# Side-chain edits in a minibinder for nuclear receptor-binding factor 2

The target was a Bacteroidales protein annotated as nuclear receptor-binding factor 2, and the sequence used may represent a single domain.

Target sequence: MEVSLNRESDSLYVIRLNTDRPSHSTWKLPYPVYQFDYGDITGNGVPEIVVGVIKPTRFDPKPNKRLFIYRIADEAYIRPLWLGSRVAQPLEDFRIVREETPVRIRTMERERSGNFLIAEYIWRGFGLDFKRYLKREVEKREAVRILKH

The starting design was a minibinder of 92 residues.

Starting sequence: MKYYEVRKNGEVVEVKIEDIKEKLKETIEEAKKLDMGFAPYLEKLYEKIKDVEDDDEDNEDVHKALNFVYNYAEEQDFEEAEEVLKFYEEEQ

Predicted complex (target, then binder):
């Protein structure tokens, strides 16, 4: 079983679940995408799919970066798990730290100063639980280095 | 059991179950005014937690309520919440 993200246009992506079976589940993302990652965020032994999208909300009409999480149900269906992006500061980028237990969601977030922070979150119940800051108030180049490390 | 929210400034703050219950009631009323399909789900969730106290053990439904009222309702689009919760009920 494999998962792919295909770009159909500048503002339409499709998540595709590829199996040995003749029919496959897909999920359409009618948004610009800036990141795609995966990891066993819930700890159930099946990786979740994590997609960075750019969209507005009813509280903020300006399009901003969001983080969506999808789960694979019954080895056959893509289902939304988390369609939020509530983090401590405005989200810039993320990476899934798969080598940790529990799996961490590591974020790069923009501070009010224009510098960046790096934080980590874990999945708990219905949503993300803040764990710690790895670094605060660093320039973008350093933040990217820490995010990827 | 202690429960926590993360504020927009990154501050981690303890929240009491009574605060979560009160916020959930407010969120239910807003969802009804907006004719959101997830309002019945939140009402069921409230019924599950209404008798839970702070000294009770860890409760998954309290975590669901906490994340909805502090993380979704304050930062997230109700349409996004409706999409997620539709599939949760479908999988039950």

The site on the target consisted of strands and their adjoining loops, chiefly residues 55–59, 79–89 and 124–130. It mixed hydrophobic side chains, including W82, L83, F126 and F130, with charged ones, including K55, R58, R86, R124 and D129. The binder met this surface mainly through its third and fourth helices, with further contacts from its first two strands.

All structures and binding effects described here were computed, and none was measured. Each mutant was made from the best design so far, called the baseline, and compared with it.

## 1. N67->L

The N67->L edit in the binder's third helix came out behind in the prediction. The asparagine had packed against target F126 and G127 and hydrogen-bonded to the backbone of R124 and F126. With leucine, the binder could not be placed on the target with confidence, so no new contacts could be assigned. Leucine is similar in size but has no amide, which suggested that the target backbone needed a polar partner here. The starting design remained the baseline.

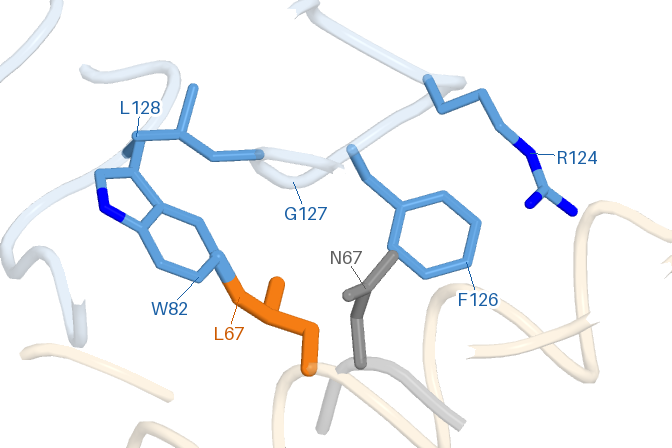
Binder edit N67->L near target R124, F126 and G127, with the old side chain in gray, the new one in orange and target residues in blue. Here and below, any dashes link polar atoms that lie close in one sampled model; the description keeps to bonds found in a majority of the models.

## 2. Q76->G

With Q76->G, in the loop between the binder's third and fourth helices, the mutant came out far ahead in the prediction. Glutamine had packed against target G84, whereas glycine made a backbone hydrogen bond to target R58. The neighboring binder residue E75 gained backbone hydrogen bonds to target T57 and F59, although it also approached the like-charged D60. Binder N67 lost its bond to the target F126 backbone, and binder Y70 its bond to R86.

Glycine can adopt backbone angles that are unfavorable for other residues, and it may have let this turn settle against the target loop. The mutant became the baseline.

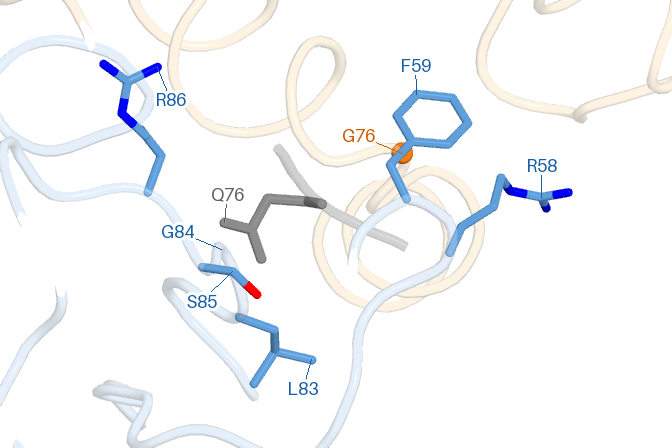
Binder edit Q76->G, with target R58, F59 and G84.

## 3. E75->Y

E75->Y, at the end of the binder's third helix, left the prediction about level. Tyrosine kept the backbone bonds to target T57 and F59 and the packing on S85 and R86. It exchanged a side-chain hydrogen bond to T57 for packing and removed the negative charge near target D60. The position seemed to work largely through its backbone, which both residues could supply. The baseline kept E75.

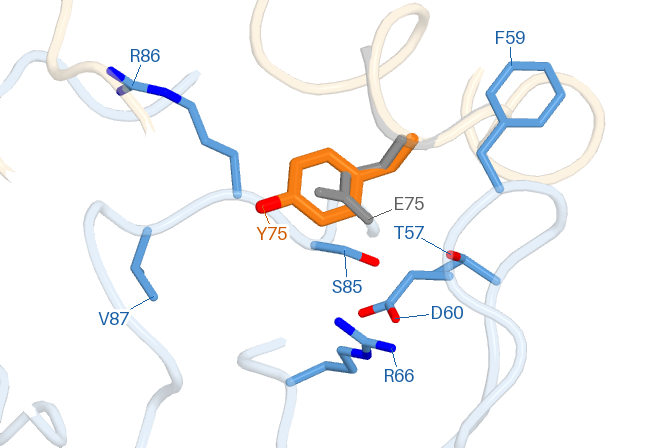
Binder edit E75->Y, with target T57, F59, D60, S85 and R86.

## 4. K8->L

The prediction put K8->L, in the loop after the binder's first strand, behind the baseline. Lysine had packed against target R86 and made a backbone hydrogen bond to Q89, and leucine retained only the packing. Because the missing bond came from the main chain, the branched, nonpolar side chain may have acted indirectly by shifting the loop. The edit was dropped.

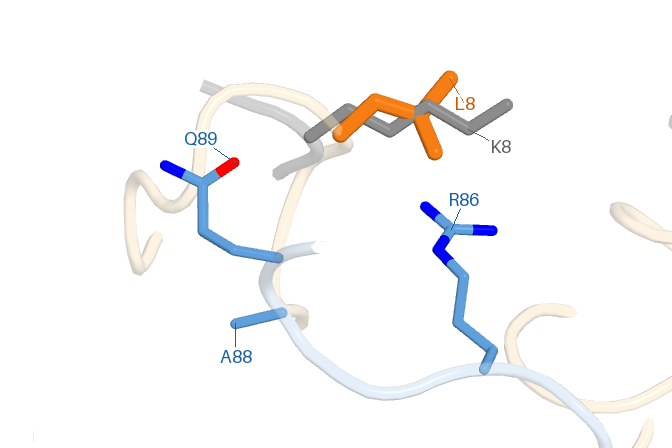
Binder edit K8->L, with target R86, A88 and Q89.

## 5. H63->N

The H63->N mutant, altered in the binder's third helix, came out roughly even with the baseline. Histidine had hydrogen-bonded to target R124 and D129, while the smaller asparagine only packed on R124. Binder E60 also lost its salt bridge to target R124, but binder D77 gained one to K55. Such gains may have offset the losses, and the histidine's bonds did not appear essential. H63 was retained.

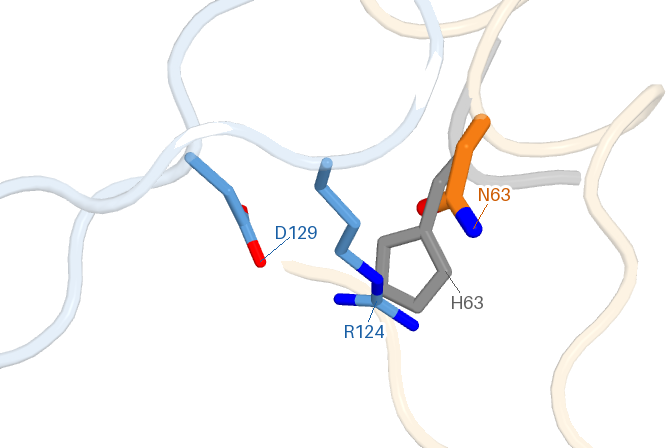
Binder edit H63->N, with target R124 and D129.

## 6. L66->K

L66->K, also in the binder's third helix, came out ahead in the prediction. Leucine had only grazed target D129 and could offer its carboxylate no polar partner. The long, positively charged lysine formed a salt bridge with it, and binder N71 gained packing on target R86. Matching the aspartate's charge was the likeliest source of the improvement. This mutant, carrying G76 and K66, became the baseline.

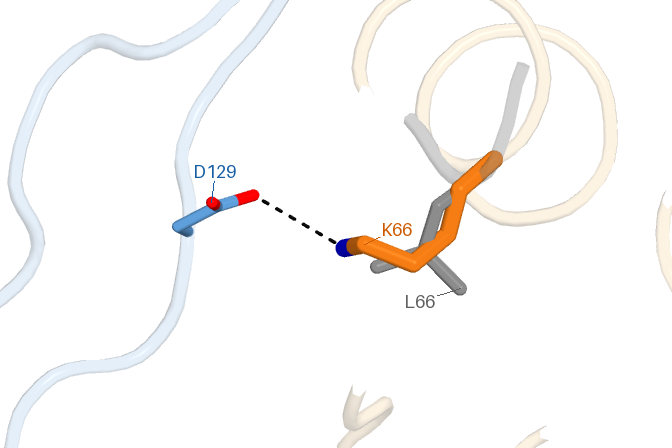
Binder edit L66->K, with target D129.

## 7. E80->F

In the binder's fourth helix, E80->F fell behind in the prediction. Glutamate had formed a salt bridge with target K55 and packed on L83. Phenylalanine gave up the bridge and packed against target Y31, K55, F68 and L83. Meanwhile, binder D77 lost its bond to the target S85 backbone, and binder N71 and F78 lost packing on R86 and R58, respectively. The bulky ring may have gained its contacts by unsettling its neighbors. The baseline was unchanged.

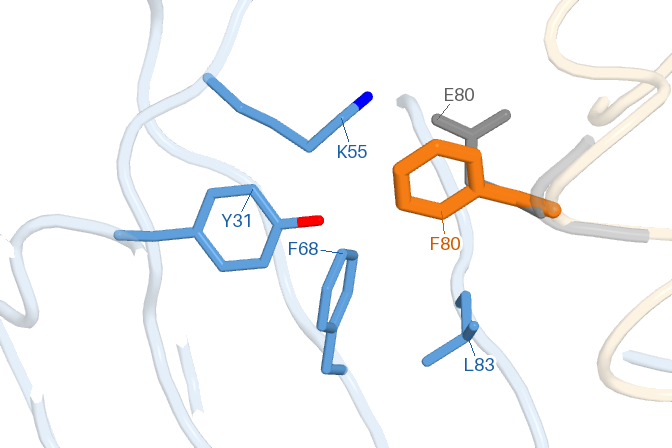
Binder edit E80->F, with target Y31, K55, F68 and L83.

## 8. E80->Q

A second edit at that binder position, E80->Q, made little difference to the prediction. Glutamine preserved the packing on target L83 but could not form the salt bridge to K55. Elsewhere, binder F78 again lost contact with target R58, and binder E90 gained a bridge to R79. Since both mutants at position 80 lacked the K55 bridge, its loss alone seemed insufficient to explain the phenylalanine result; size or polarity probably mattered more than charge. E80 stayed.

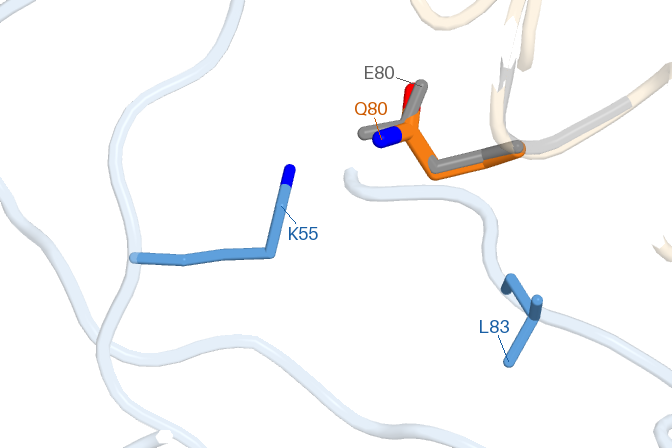
Binder edit E80->Q, with target K55 and L83.

## 9. E83->D

Shortening a side chain in the binder's fourth helix with E83->D gave a near tie in the prediction. Glutamate had packed on target W27 and L83, whereas aspartate, one methylene shorter, only brushed P80 and L83. That packing apparently contributed little, and the edit was not carried forward.

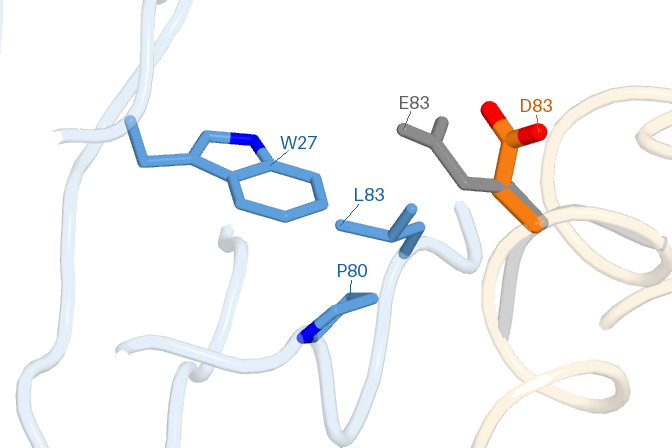
Binder edit E83->D, with target W27, P80 and L83.

## 10. F68->I

F68->I, in the binder's third helix, came out neither ahead nor behind. The phenylalanine ring had packed on target F126, which isoleucine scarcely reached. Binder H63 switched its hydrogen bonds from the target R124 and D129 side chains to the backbone of R124 and F126. Other binder residues also covered target F126, which may have made this ring dispensable. The baseline kept F68.

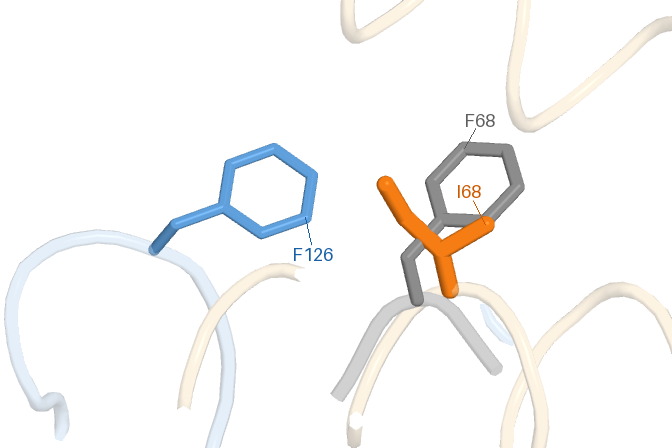
Binder edit F68->I, with target F126.

## 11. D77->G

D77->G, in the loop joining the binder's third and fourth helices, came out behind in the prediction. Aspartate had made a salt bridge to target K55 and hydrogen bonds to both the backbone and side chain of S85. Glycine made no stable contact, and binder F78 lost its packing on target R58. Unlike the glutamine once next to it, this side chain appeared to be a polar anchor whose loss extra flexibility could not repay. D77 was kept.

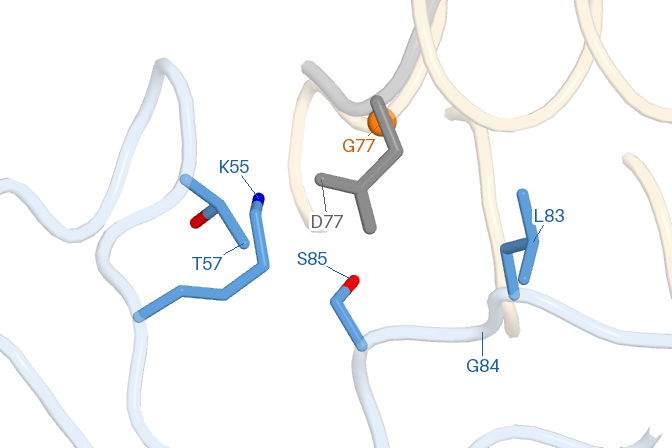
Binder edit D77->G, with target K55, G84 and S85.

## 12. Y72->T

The prediction was about the same after Y72->T in the binder's third helix. Tyrosine had packed against target W82, L83, G84 and F126 and hydrogen-bonded to the L83 backbone. The much smaller threonine made only slight contact with W82 and F126. Binder Y4 gained a bond to the target F130 backbone, but binder E60 and H63 lost bonds. The contacts did not explain why so large a reduction was tolerated. The baseline stood.

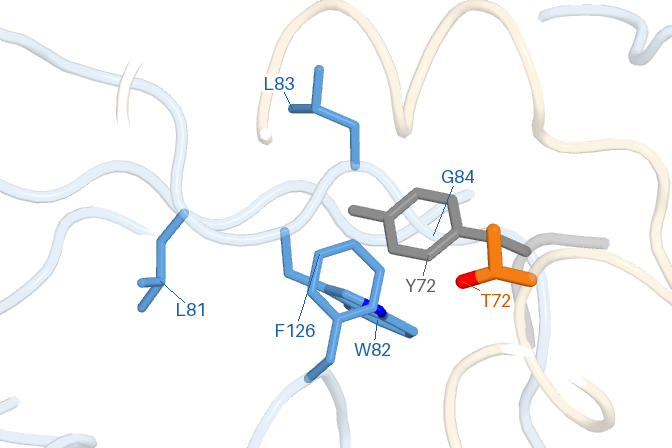
Binder edit Y72->T, with target W82, L83, G84 and F126.

## 13. F78->Y

F78->Y, at the start of the binder's fourth helix, came out on a par with the baseline. Both rings packed against target R58, as aromatic groups often do with arginine, while binder N71 lost its packing on target R86. The added hydroxyl made no hydrogen bond to the target and seemed to offer no advantage. F78 remained.

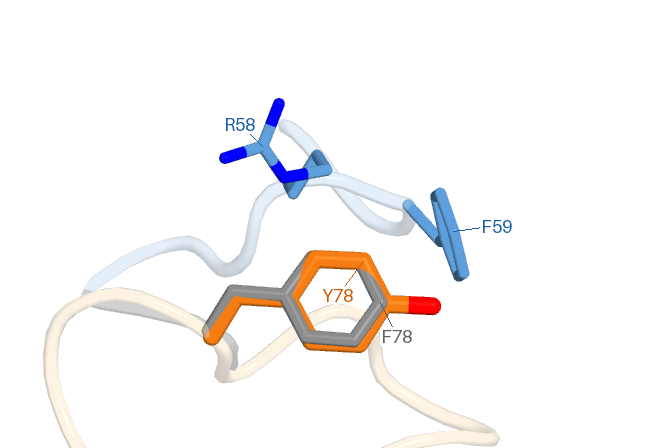
Binder edit F78->Y, with target R58 and F59.

## 14. V6->P

The V6->P edit in the binder's first strand moved the design ahead in the prediction. Like valine, proline packed on target A88 and F130 and made a backbone hydrogen bond to R86. The differences lay elsewhere: binder K8 gained backbone bonds to target Q89 and R112, binder R7 approached the like-charged R86, and binder H63 and N67 lost their bonds to target D129.

Proline restricts backbone rotation, so it may have held the following loop in a shape suited to the target. The mutant became the baseline, with P6, K66 and G76.

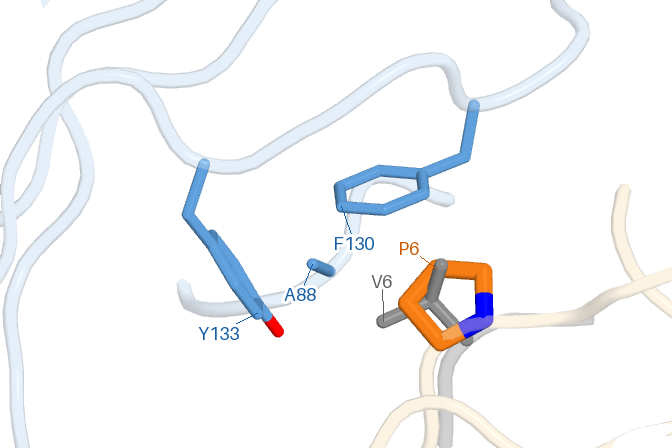
Binder edit V6->P, with target A88, F130 and Y133.

## 15. G76->Q

Restoring the binder's original loop residue with G76->Q put the mutant behind in the prediction. In this baseline, glycine only lightly touched target R58 and F59. Glutamine packed on F59, but binder E75 lost its backbone bond to target T57 and its packing on S85. New contacts from binder Y4, E5 and Y70 evidently did not compensate. Glycine had thus been favored in two backgrounds, probably for the way it positioned E75 more than for its own contacts. G76 was retained.

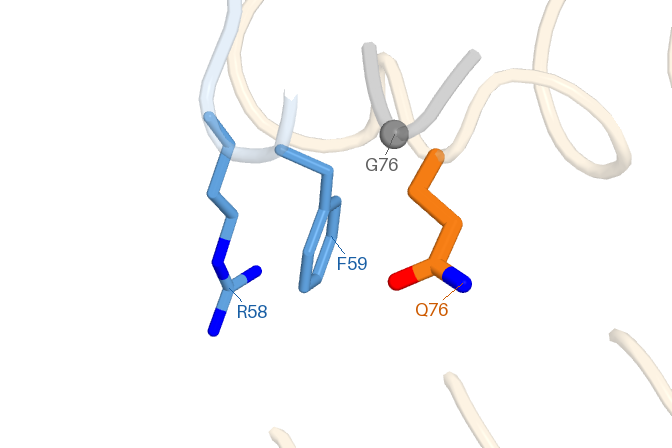
Binder edit G76->Q, with target R58 and F59.

## 16. D58->G

D58->G, in the loop before the binder's third helix, came out behind the baseline in the prediction. The aspartate's salt bridge to target R124 gave way to a backbone hydrogen bond, and binder E60 lost its packing on target G125. A neutral backbone group was probably a poorer partner for arginine than a carboxylate, and glycine may also have loosened the loop. The edit was discarded.

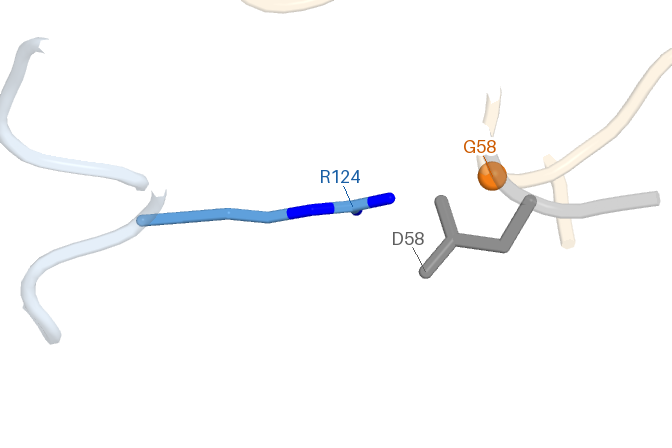
Binder edit D58->G, with target R124.

## The final design and what the target favored

The best design was mutant 14, which carried V6->P/L66->K/Q76->G. It came out far ahead of the starting design in the prediction, and its interface was modelled with confidence.

Final sequence: MKYYEPRKNGEVVEVKIEDIKEKLKETIEEAKKLDMGFAPYLEKLYEKIKDVEDDDEDNEDVHKAKNFVYNYAEEGDFEEAEEVLKFYEEEQ

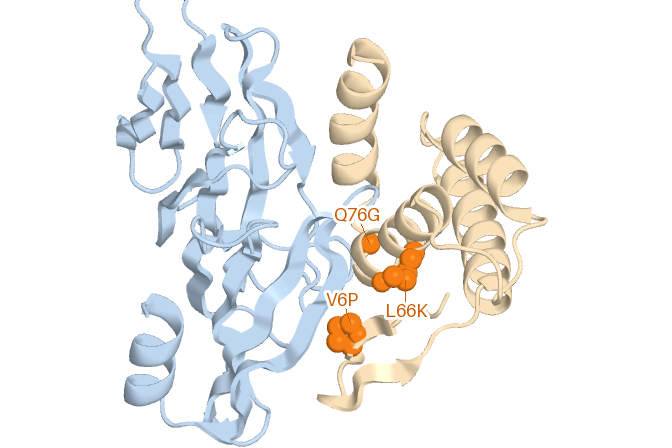
The final complex, with the target in pale blue, the binder in pale orange and the side chains that differ from the start as orange spheres.

The predictions favored well-placed polar side chains on the binder: an amide at 67 for the target backbone around F126, a positive charge at 66 for D129, and carboxylates at 58 for R124 and at 77 for S85. They also favored residues likely to shape the backbone, with glycine at 76 beside the target's 57–59 loop and proline at 6 against A88 and F130.

Binder F68, Y72, V84, L85 and Y88 covered the hydrophobic surface around target F126. The first two could each be made smaller without a clear predicted cost, and the others were not varied. Binder positions 63, 75, 78 and 83 tolerated the edits tried, and position 80 accepted either glutamate or glutamine.

The predictions argued against leucine at binder position 8 or 67, phenylalanine at 80, glutamine at 76, and glycine at 58 or 77. Overall, they favored matching the target's charges and exposed backbone over simply adding hydrophobic contact.